Substitutions in a nanobody against a Flavobacteriales START-like domain protein

The surface this nanobody covers has two parts: a helix with both greasy and charged side chains, and a neighboring patch of loops and strands rich in acidic and aromatic residues. The target is a START-like domain-containing protein from Flavobacteriales, possibly one domain of a longer chain. All structures and binding effects here are inferred by computation, not observed.

Target sequence: MADKQKIELEFSVKSSVRILYQCLSTSTGLSEWFADDVTIKNDQARFEWDGSVEEAKILGKKQDLFIKYQMLEDEGTDYYFEFAIRIDPLTGDVGLFVTDFAEEDEVDEQSRLWESQINELRHILGG

Starting nanobody: DVQLVESGGGLVQPGGSLRLSCAASESIASFNNLAWYRQGPGEQRELVAVIFKSGTTDYADSVKGRFTISRDNAKNMVYLLMSNLRPEDTAVYYCNRLRGRPWGQGTQVTVSS

A model of the two together, with the target as the first chain:
């Protein structure tokens, strides 16, 4: 099996922590930017893209701090994706941290895909 | 599953223009995003352009100002208008969502004098 590499990205987001966390953690919020439709129930998430459903479980979360997802296809592995929120103590800027995993030769492409998606999230949040 | 079929490729001289089409087998109105990728000879596939349901677009730096992505939800079509084409734009072009699988056949664009 090919080993995946960890991707760690940081984005500045003009939003309150609470509103940003709602966009990362709720059915309504994720449906606005991440997937065509999202249903979250009992620490399970169903993401719909292009008429196809992909399932994930929530491996952990803490209100206004982080949420970690594992797609069903990654079950039994150490791979996941995570959104975390931190405030820069010097500027007060809200930071969104994305963790993901990709094969070595796909790291740059996957990072570029995240950048595009987070830019859409910024647009929805007004910034 | 929705099928996406690319068309409109061909042979074009440098400086020319071409419009690619991506036909969906079902409604795309609810799709959060649709994108064009390309893969040149001996190269990795790269994201070229994406259009989101909100209408926001994003482009690879190498094509900004020359390419325009658009979507027509009524016709279930996504387009890529390519202007001022260069030899380095030669590639097979694919339509998909961000992180989508599987890939279609693509459409070949060749820019050559």

Numbering runs sequentially along each chain, not by an antibody scheme. Each variant makes one substitution in the incumbent, the best nanobody so far, and is compared with it.

1. Arg97→Leu changes a CDR3 residue that rests against the target's Trp49 and Asp50 and forms salt bridges to its Asp50 and Glu54. With leucine, the predicted complex seems far more loosely bound. No reliable pose emerges, so there are no new contacts to inspect. Leucine has nothing to offer the two carboxylates, which is the likely problem.

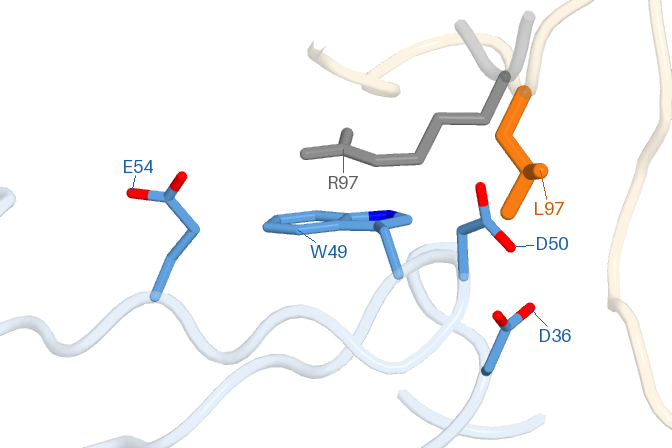
Arg97→Leu near the target's Asp36, Trp49, Asp50 and Glu54, with the old side chain gray, the new one orange and target residues blue. Here and below, any dashes link polar atoms that lie close in one sampled model; some don't hold up in repeat predictions, and the text doesn't count them.

2. Arg97→Lys puts a different cation in place of the arginine that bridges the target's Asp50 and Glu54. With lysine in place, predicted binding is much weaker than for the incumbent. Again the pose is uncertain. Charge alone appears insufficient: arginine's flat guanidinium reaches farther and can donate hydrogen bonds in more directions.

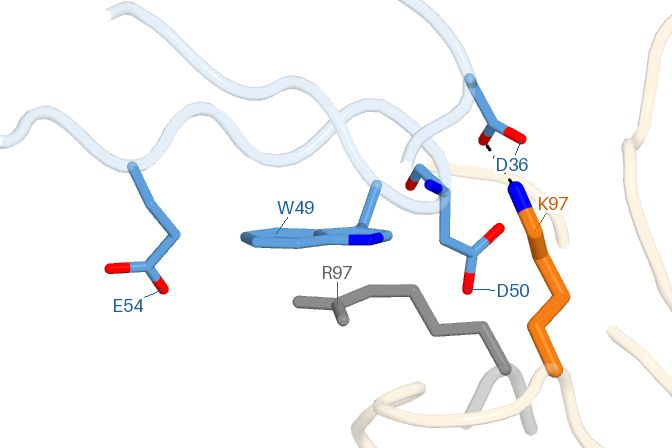
Arg97→Lys beside the target's Asp36, Trp49, Asp50 and Glu54.

3. Arg97→Phe swaps the same salt-bridging arginine for an aromatic ring at the position touching the target's Trp49. Bottom line: far poorer predicted binding. The nanobody cannot be placed with confidence. Any packing the ring offers presumably fails to replace the polar bonds to the acids.

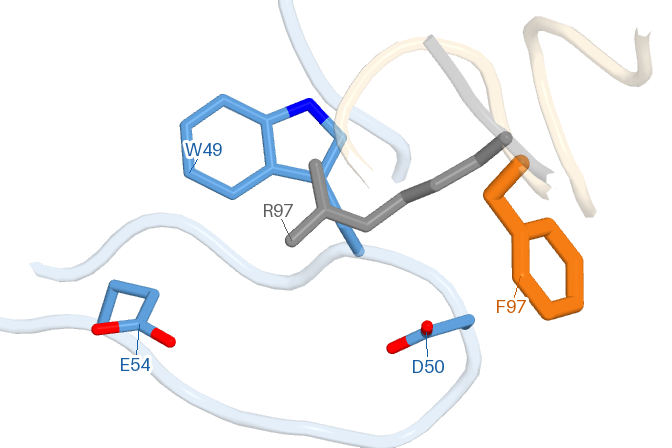
Arg97→Phe beside the target's Trp49, Asp50 and Glu54.

4. Asn33→Leu alters a CDR1 residue with no consistent target contact. Here's what it does in the model: it lowers affinity sharply. The leucine reaches the target's Leu113, and the nanobody's Tyr37 and Arg45 pick up the target's Glu109. However, its Arg97 loses the Glu54 salt bridge and its Arg99 leaves Leu113. The new side chain probably displaces the nanobody from a better fit.

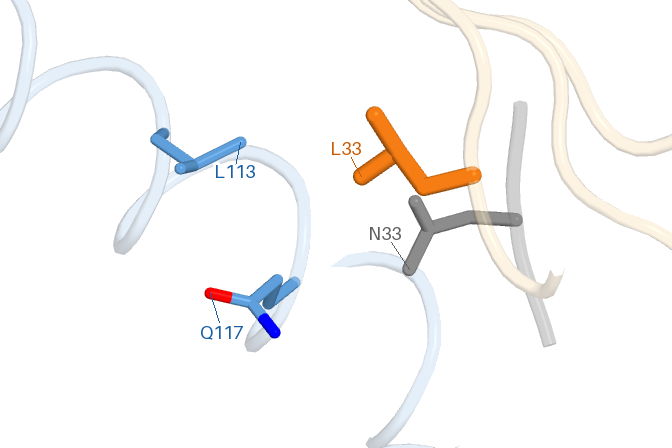
Asn33→Leu near the target's Leu113 and Gln117.

5. Asp58→Gln replaces a CDR2 residue that hydrogen-bonds to the target's Ser116. With glutamine, the modelled complex seems more loosely bound. It bonds to both the side chain and backbone of Ser116, but the nanobody's Phe52 loses that serine and its Leu47 loses the target's Leu113. Giving up a negative charge near the target's Arg112 may also cost something.

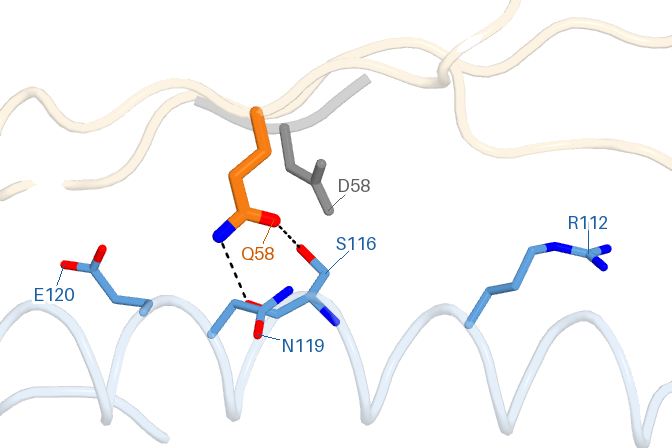
Asp58→Gln near the target's Arg112, Ser116, Asn119 and Glu120.

6. Asn33→Phe puts a ring where the nanobody's asparagine has no steady partner on the target. With it in place, computed binding is much weaker than for the incumbent. The ring meets the target's Gln117, while the nanobody's Leu98 loses that contact and Arg97 again lets go of the target's Glu54. As with leucine, hydrophobic bulk here seems to compete with CDR3.

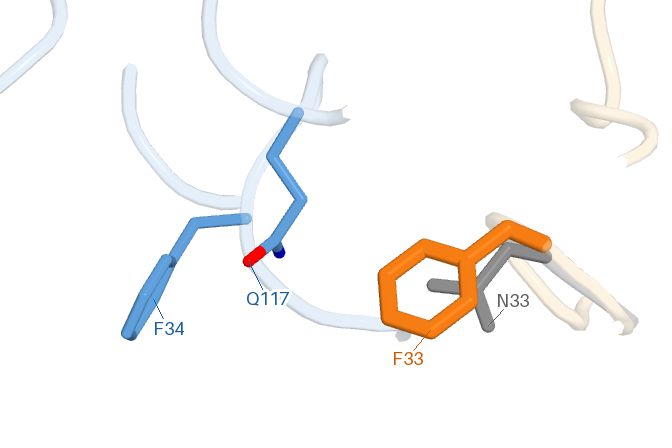
Asn33→Phe near the target's Phe34 and Gln117.

7. Asn32→Val changes a CDR1 residue that lies against the target's Trp33 and Ala35, hydrogen-bonds to the Trp33 backbone, and uses its own backbone to bond to Asp36. Bottom line: improved predicted binding, and this becomes the incumbent. Valine gives up the bond to Trp33 but keeps the rest. The nanobody's Val2 gains a backbone hydrogen bond with the target's Asp50, and its Arg99 bonds to the target's Gln110. A compact nonpolar group likely suits this spot better than an amide, which is costly to strip of water.

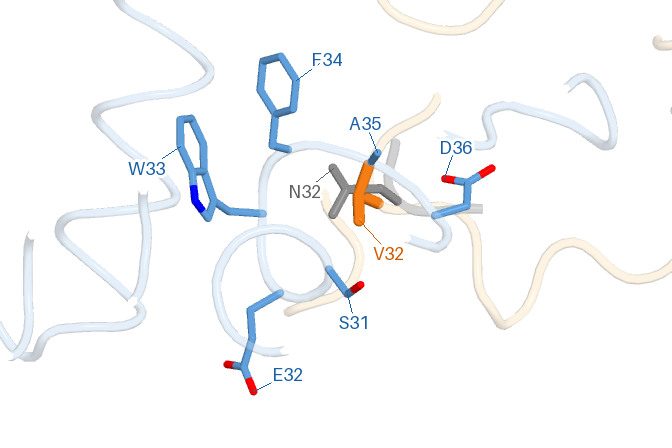
Asn32→Val beside target residues Ser31 through Asp36.

8. Ser54→Asp replaces a CDR2 hydroxyl that hydrogen-bonds to the target's Glu120. The computed effect is a steep drop in affinity. The new carboxylate sits close to Glu120, and the nanobody's Phe52 loses its packing against the target's Ser116 and Gln117. Repulsion between like charges probably pushes the loop away from the helix.

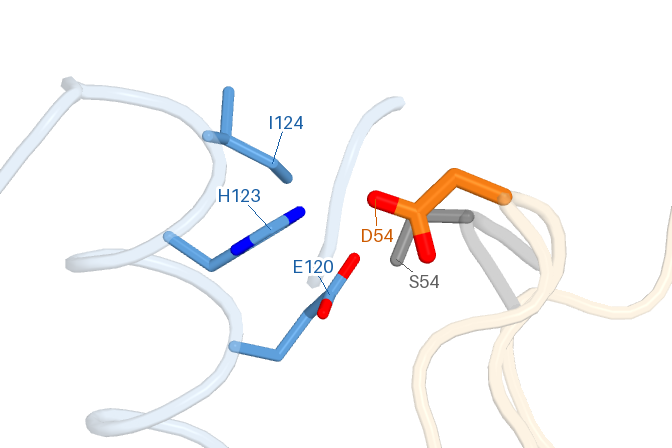
Ser54→Asp near the target's Glu120, His123 and Ile124.

9. Leu98→Met changes the CDR3 residue resting on the target's Gln117. With methionine, the predicted complex seems far more loosely bound. The longer chain touches the target's Leu113 and Ser116 as well, but its neighbors rearrange. The nanobody's Arg97 trades the target's Glu54 for Asp36, and Arg99 loses the target's Gln110 and Leu113. The extra reach apparently unsettles both arginines.

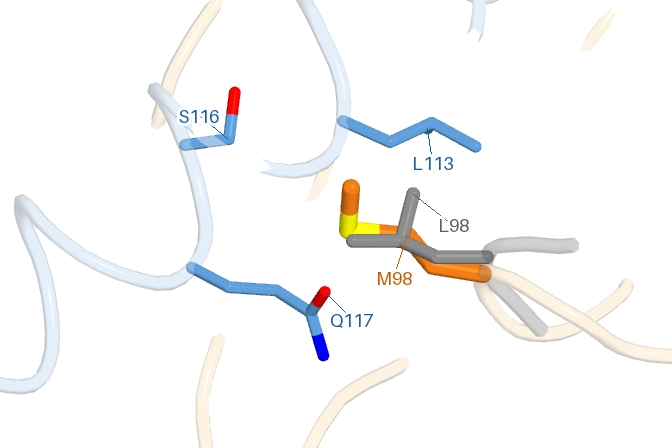
Leu98→Met beside the target's Leu113, Ser116 and Gln117.

10. Thr56→Tyr replaces another CDR2 residue that hydrogen-bonds to the target's Glu120. With tyrosine in place, predicted binding is stronger than for the incumbent, so it is carried forward with Val32. The ring lies across the target's Asn119, Glu120 and His123, and the backbone of the nanobody's Ser54 gains a bond to Glu120. Covering more of the helix likely outweighs losing the threonine's hydrogen bond and Arg99's contact with the target's Trp114.

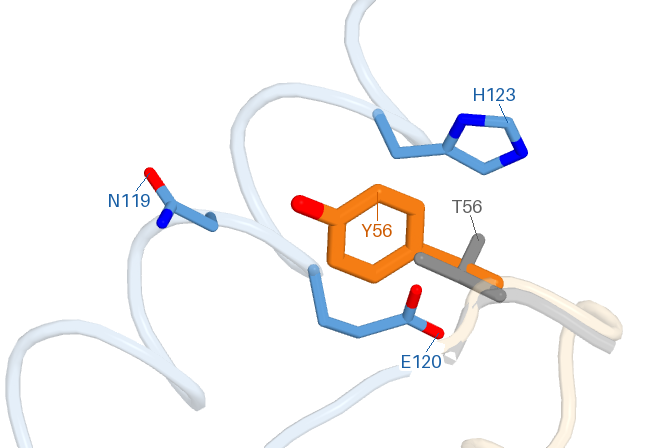
Thr56→Tyr beside the target's Asn119, Glu120 and His123.

11. Phe31→Met changes a CDR1 ring that, in the incumbent, leans on the target's Asp36 and Asp50. Bottom line: predicted binding is essentially unaffected, and phenylalanine stays. Methionine keeps only the Asp36 contact, with no other changes at the interface. A sizable nonpolar side chain may be enough here, aromatic or not.

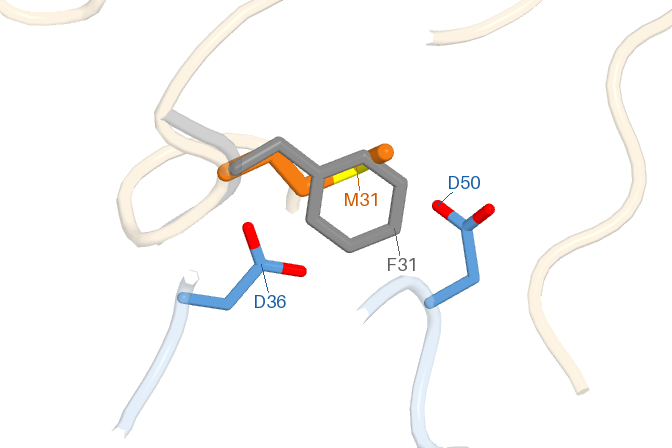
Phe31→Met near the target's Asp36 and Asp50.

12. Asp58→Gly removes a CDR2 side chain that now forms a salt bridge to the target's Arg112 as well as bonding to Ser116. In the model, this lowers affinity greatly. Glycine makes no lasting contact, and the nanobody also loses the Ser54 backbone bond to the target's Glu120 and the Arg97 bridge to the target's Glu54. The aspartate probably helps hold CDR2 against the helix, and glycine may add unwanted flexibility.

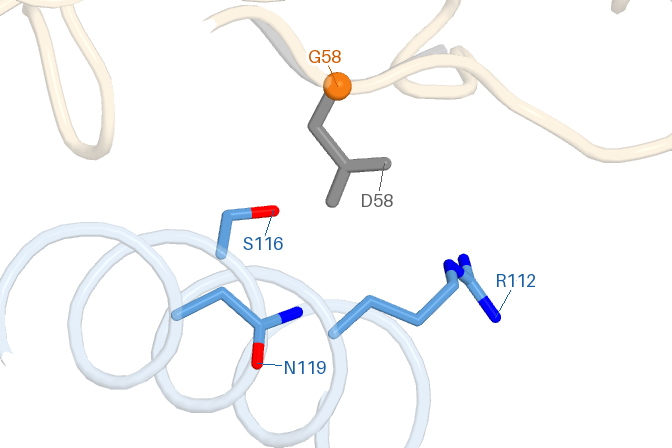
Asp58→Gly near the target's Arg112, Ser116 and Asn119.

13. Phe31→Asn puts a small amide in place of the CDR1 ring touching the target's Asp36 and Asp50. With asparagine, the computed complex seems far more loosely bound. It finds no steady partner, and the nanobody's Asp1 and Val2 lose the target's Ser52 and Asp50, although contacts appear elsewhere. Together with methionine, this suggests that nonpolar bulk supports this edge of the interface.

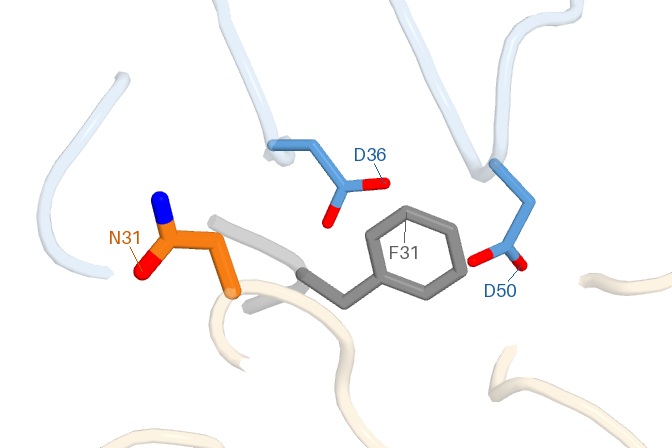
Phe31→Asn near the target's Asp36 and Asp50.

14. Val32→Leu enlarges the CDR1 residue that sits against the target's Trp33 and Ala35 and bonds through its backbone to Asp36. With leucine in place, predicted binding is weaker than for the incumbent. The packing survives, but the Asp36 bond goes, as do the contacts of the nanobody's Asp1 and Val2 with the target's Ser52 and Asp50. The extra carbon probably holds the loop too far out.

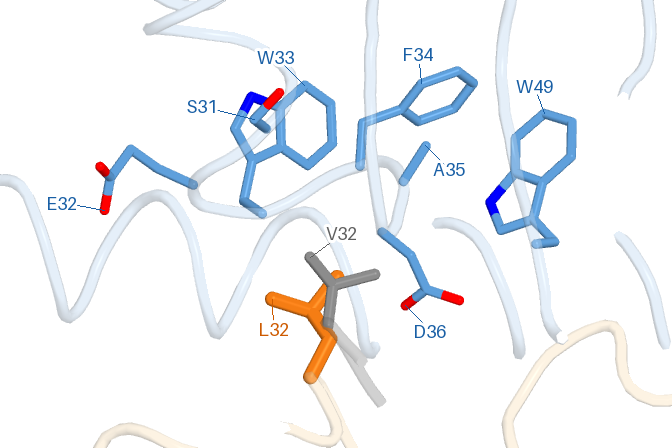
Val32→Leu near the target's Ser31 through Asp36 and Trp49.

15. Lys53→Arg changes a CDR2 residue that only grazes the target's Ser31 and Glu120. Bottom line: improved predicted binding, and arginine joins Val32 and Tyr56 in the incumbent. It hydrogen-bonds to the target backbone at Ser31 and Asp36, and the nanobody's Val32 now also touches the target's Phe34. A guanidinium can engage two backbone sites at once, which likely repays the lost backbone bonds from the nanobody's Val2 and Ser54 and its Phe31 contact with Asp36.

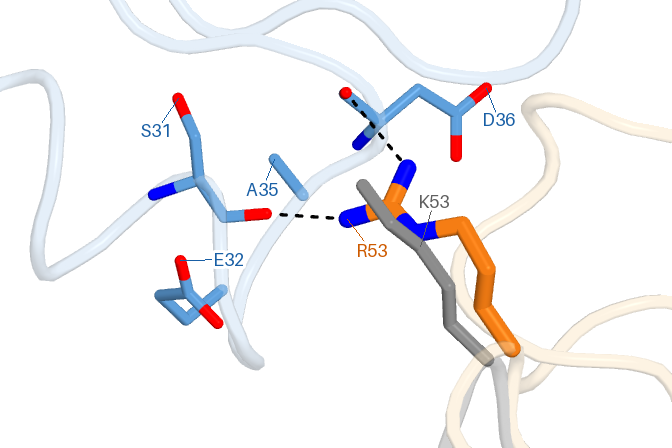
Lys53→Arg near the target's Ser31, Glu32, Ala35 and Asp36.

16. Arg97→His replaces the CDR3 arginine, which still lies against the target's Trp49 and Asp50 but now forms a salt bridge only to Asp50. Here's the modelled effect: it lowers affinity. Histidine keeps the packing and hydrogen-bonds to Asp50, while the nanobody's Arg99 loses its bond to the target's Gln110. A flat hydrogen-bond donor seems to imitate arginine in part, but histidine is shorter and mostly uncharged.

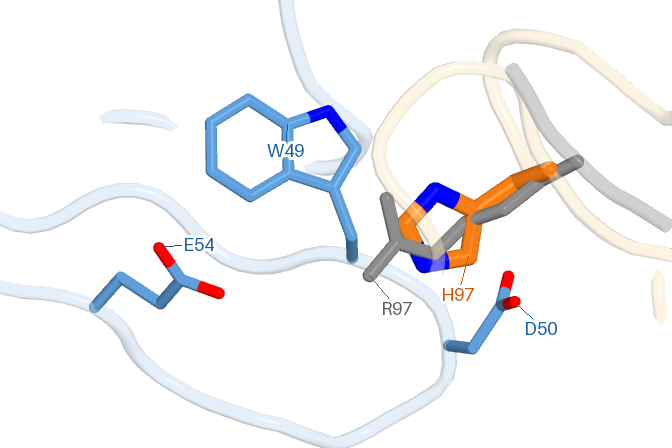
Arg97→His beside the target's Trp49, Asp50 and Glu54.

17. Asp58→Gln returns in the updated incumbent, whose aspartate hydrogen-bonds to the target's Ser116. With glutamine, the predicted complex seems more loosely bound. Once more it makes extra contacts with Ser116 while the nanobody's Phe52 loses that serine. The nanobody's Leu47 and Val32 also lose the target's Arg112 and Phe34, respectively. The repeat suggests that a short acid fits here better than a longer amide.

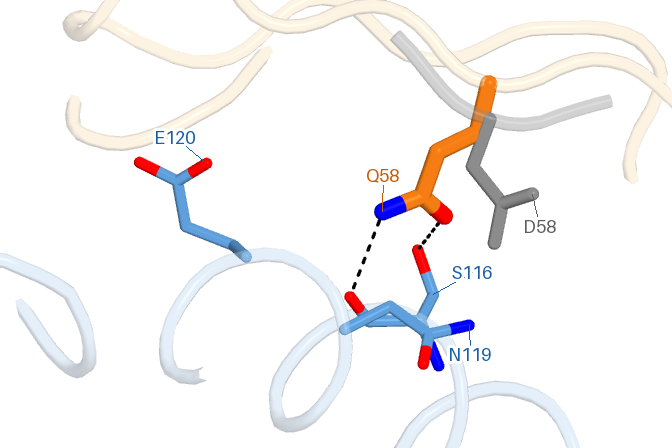
Asp58→Gln near the target's Ser116, Asn119 and Glu120.

The best design overall carries Asn32→Val + Lys53→Arg + Thr56→Tyr. It is predicted to bind far better than the starting nanobody, with a confidently modelled interface.

Final nanobody: DVQLVESGGGLVQPGGSLRLSCAASESIASFVNLAWYRQGPGEQRELVAVIFRSGYTDYADSVKGRFTISRDNAKNMVYLLMSNLRPEDTAVYYCNRLRGRPWGQGTQVTVSS

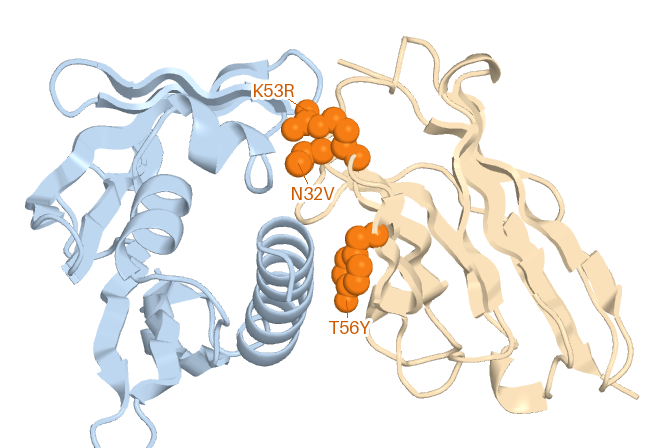
The final complex, with the target pale blue, the nanobody pale orange and side chains that differ from the start as orange spheres.

So what does this target want? On the loop and strand patch, the predictions favor arginine at nanobody position 97, against the target's Trp49 and Asp50, and another at 53 to grip the target backbone at Ser31 and Asp36. They favor a compact valine at 32, against the target's Trp33, Phe34 and Ala35, and phenylalanine or methionine at 31.

Along the helix, they favor nanobody Tyr56 spanning the target's Asn119, Glu120 and His123, Ser54 bonding to Glu120, Asp58 bonding to Ser116, and Leu98 resting on Gln117. The nanobody's Leu47, Phe52 and Arg99 also contact this helix, though none is varied here.

The predictions argue against replacing the nanobody's Arg97 or Asp58, placing an acid at 54, putting a small polar residue at 31, adding hydrophobic bulk at 33, or lengthening the side chains at 32 and 98. An added contact tends not to pay when it dislodges the neighbors.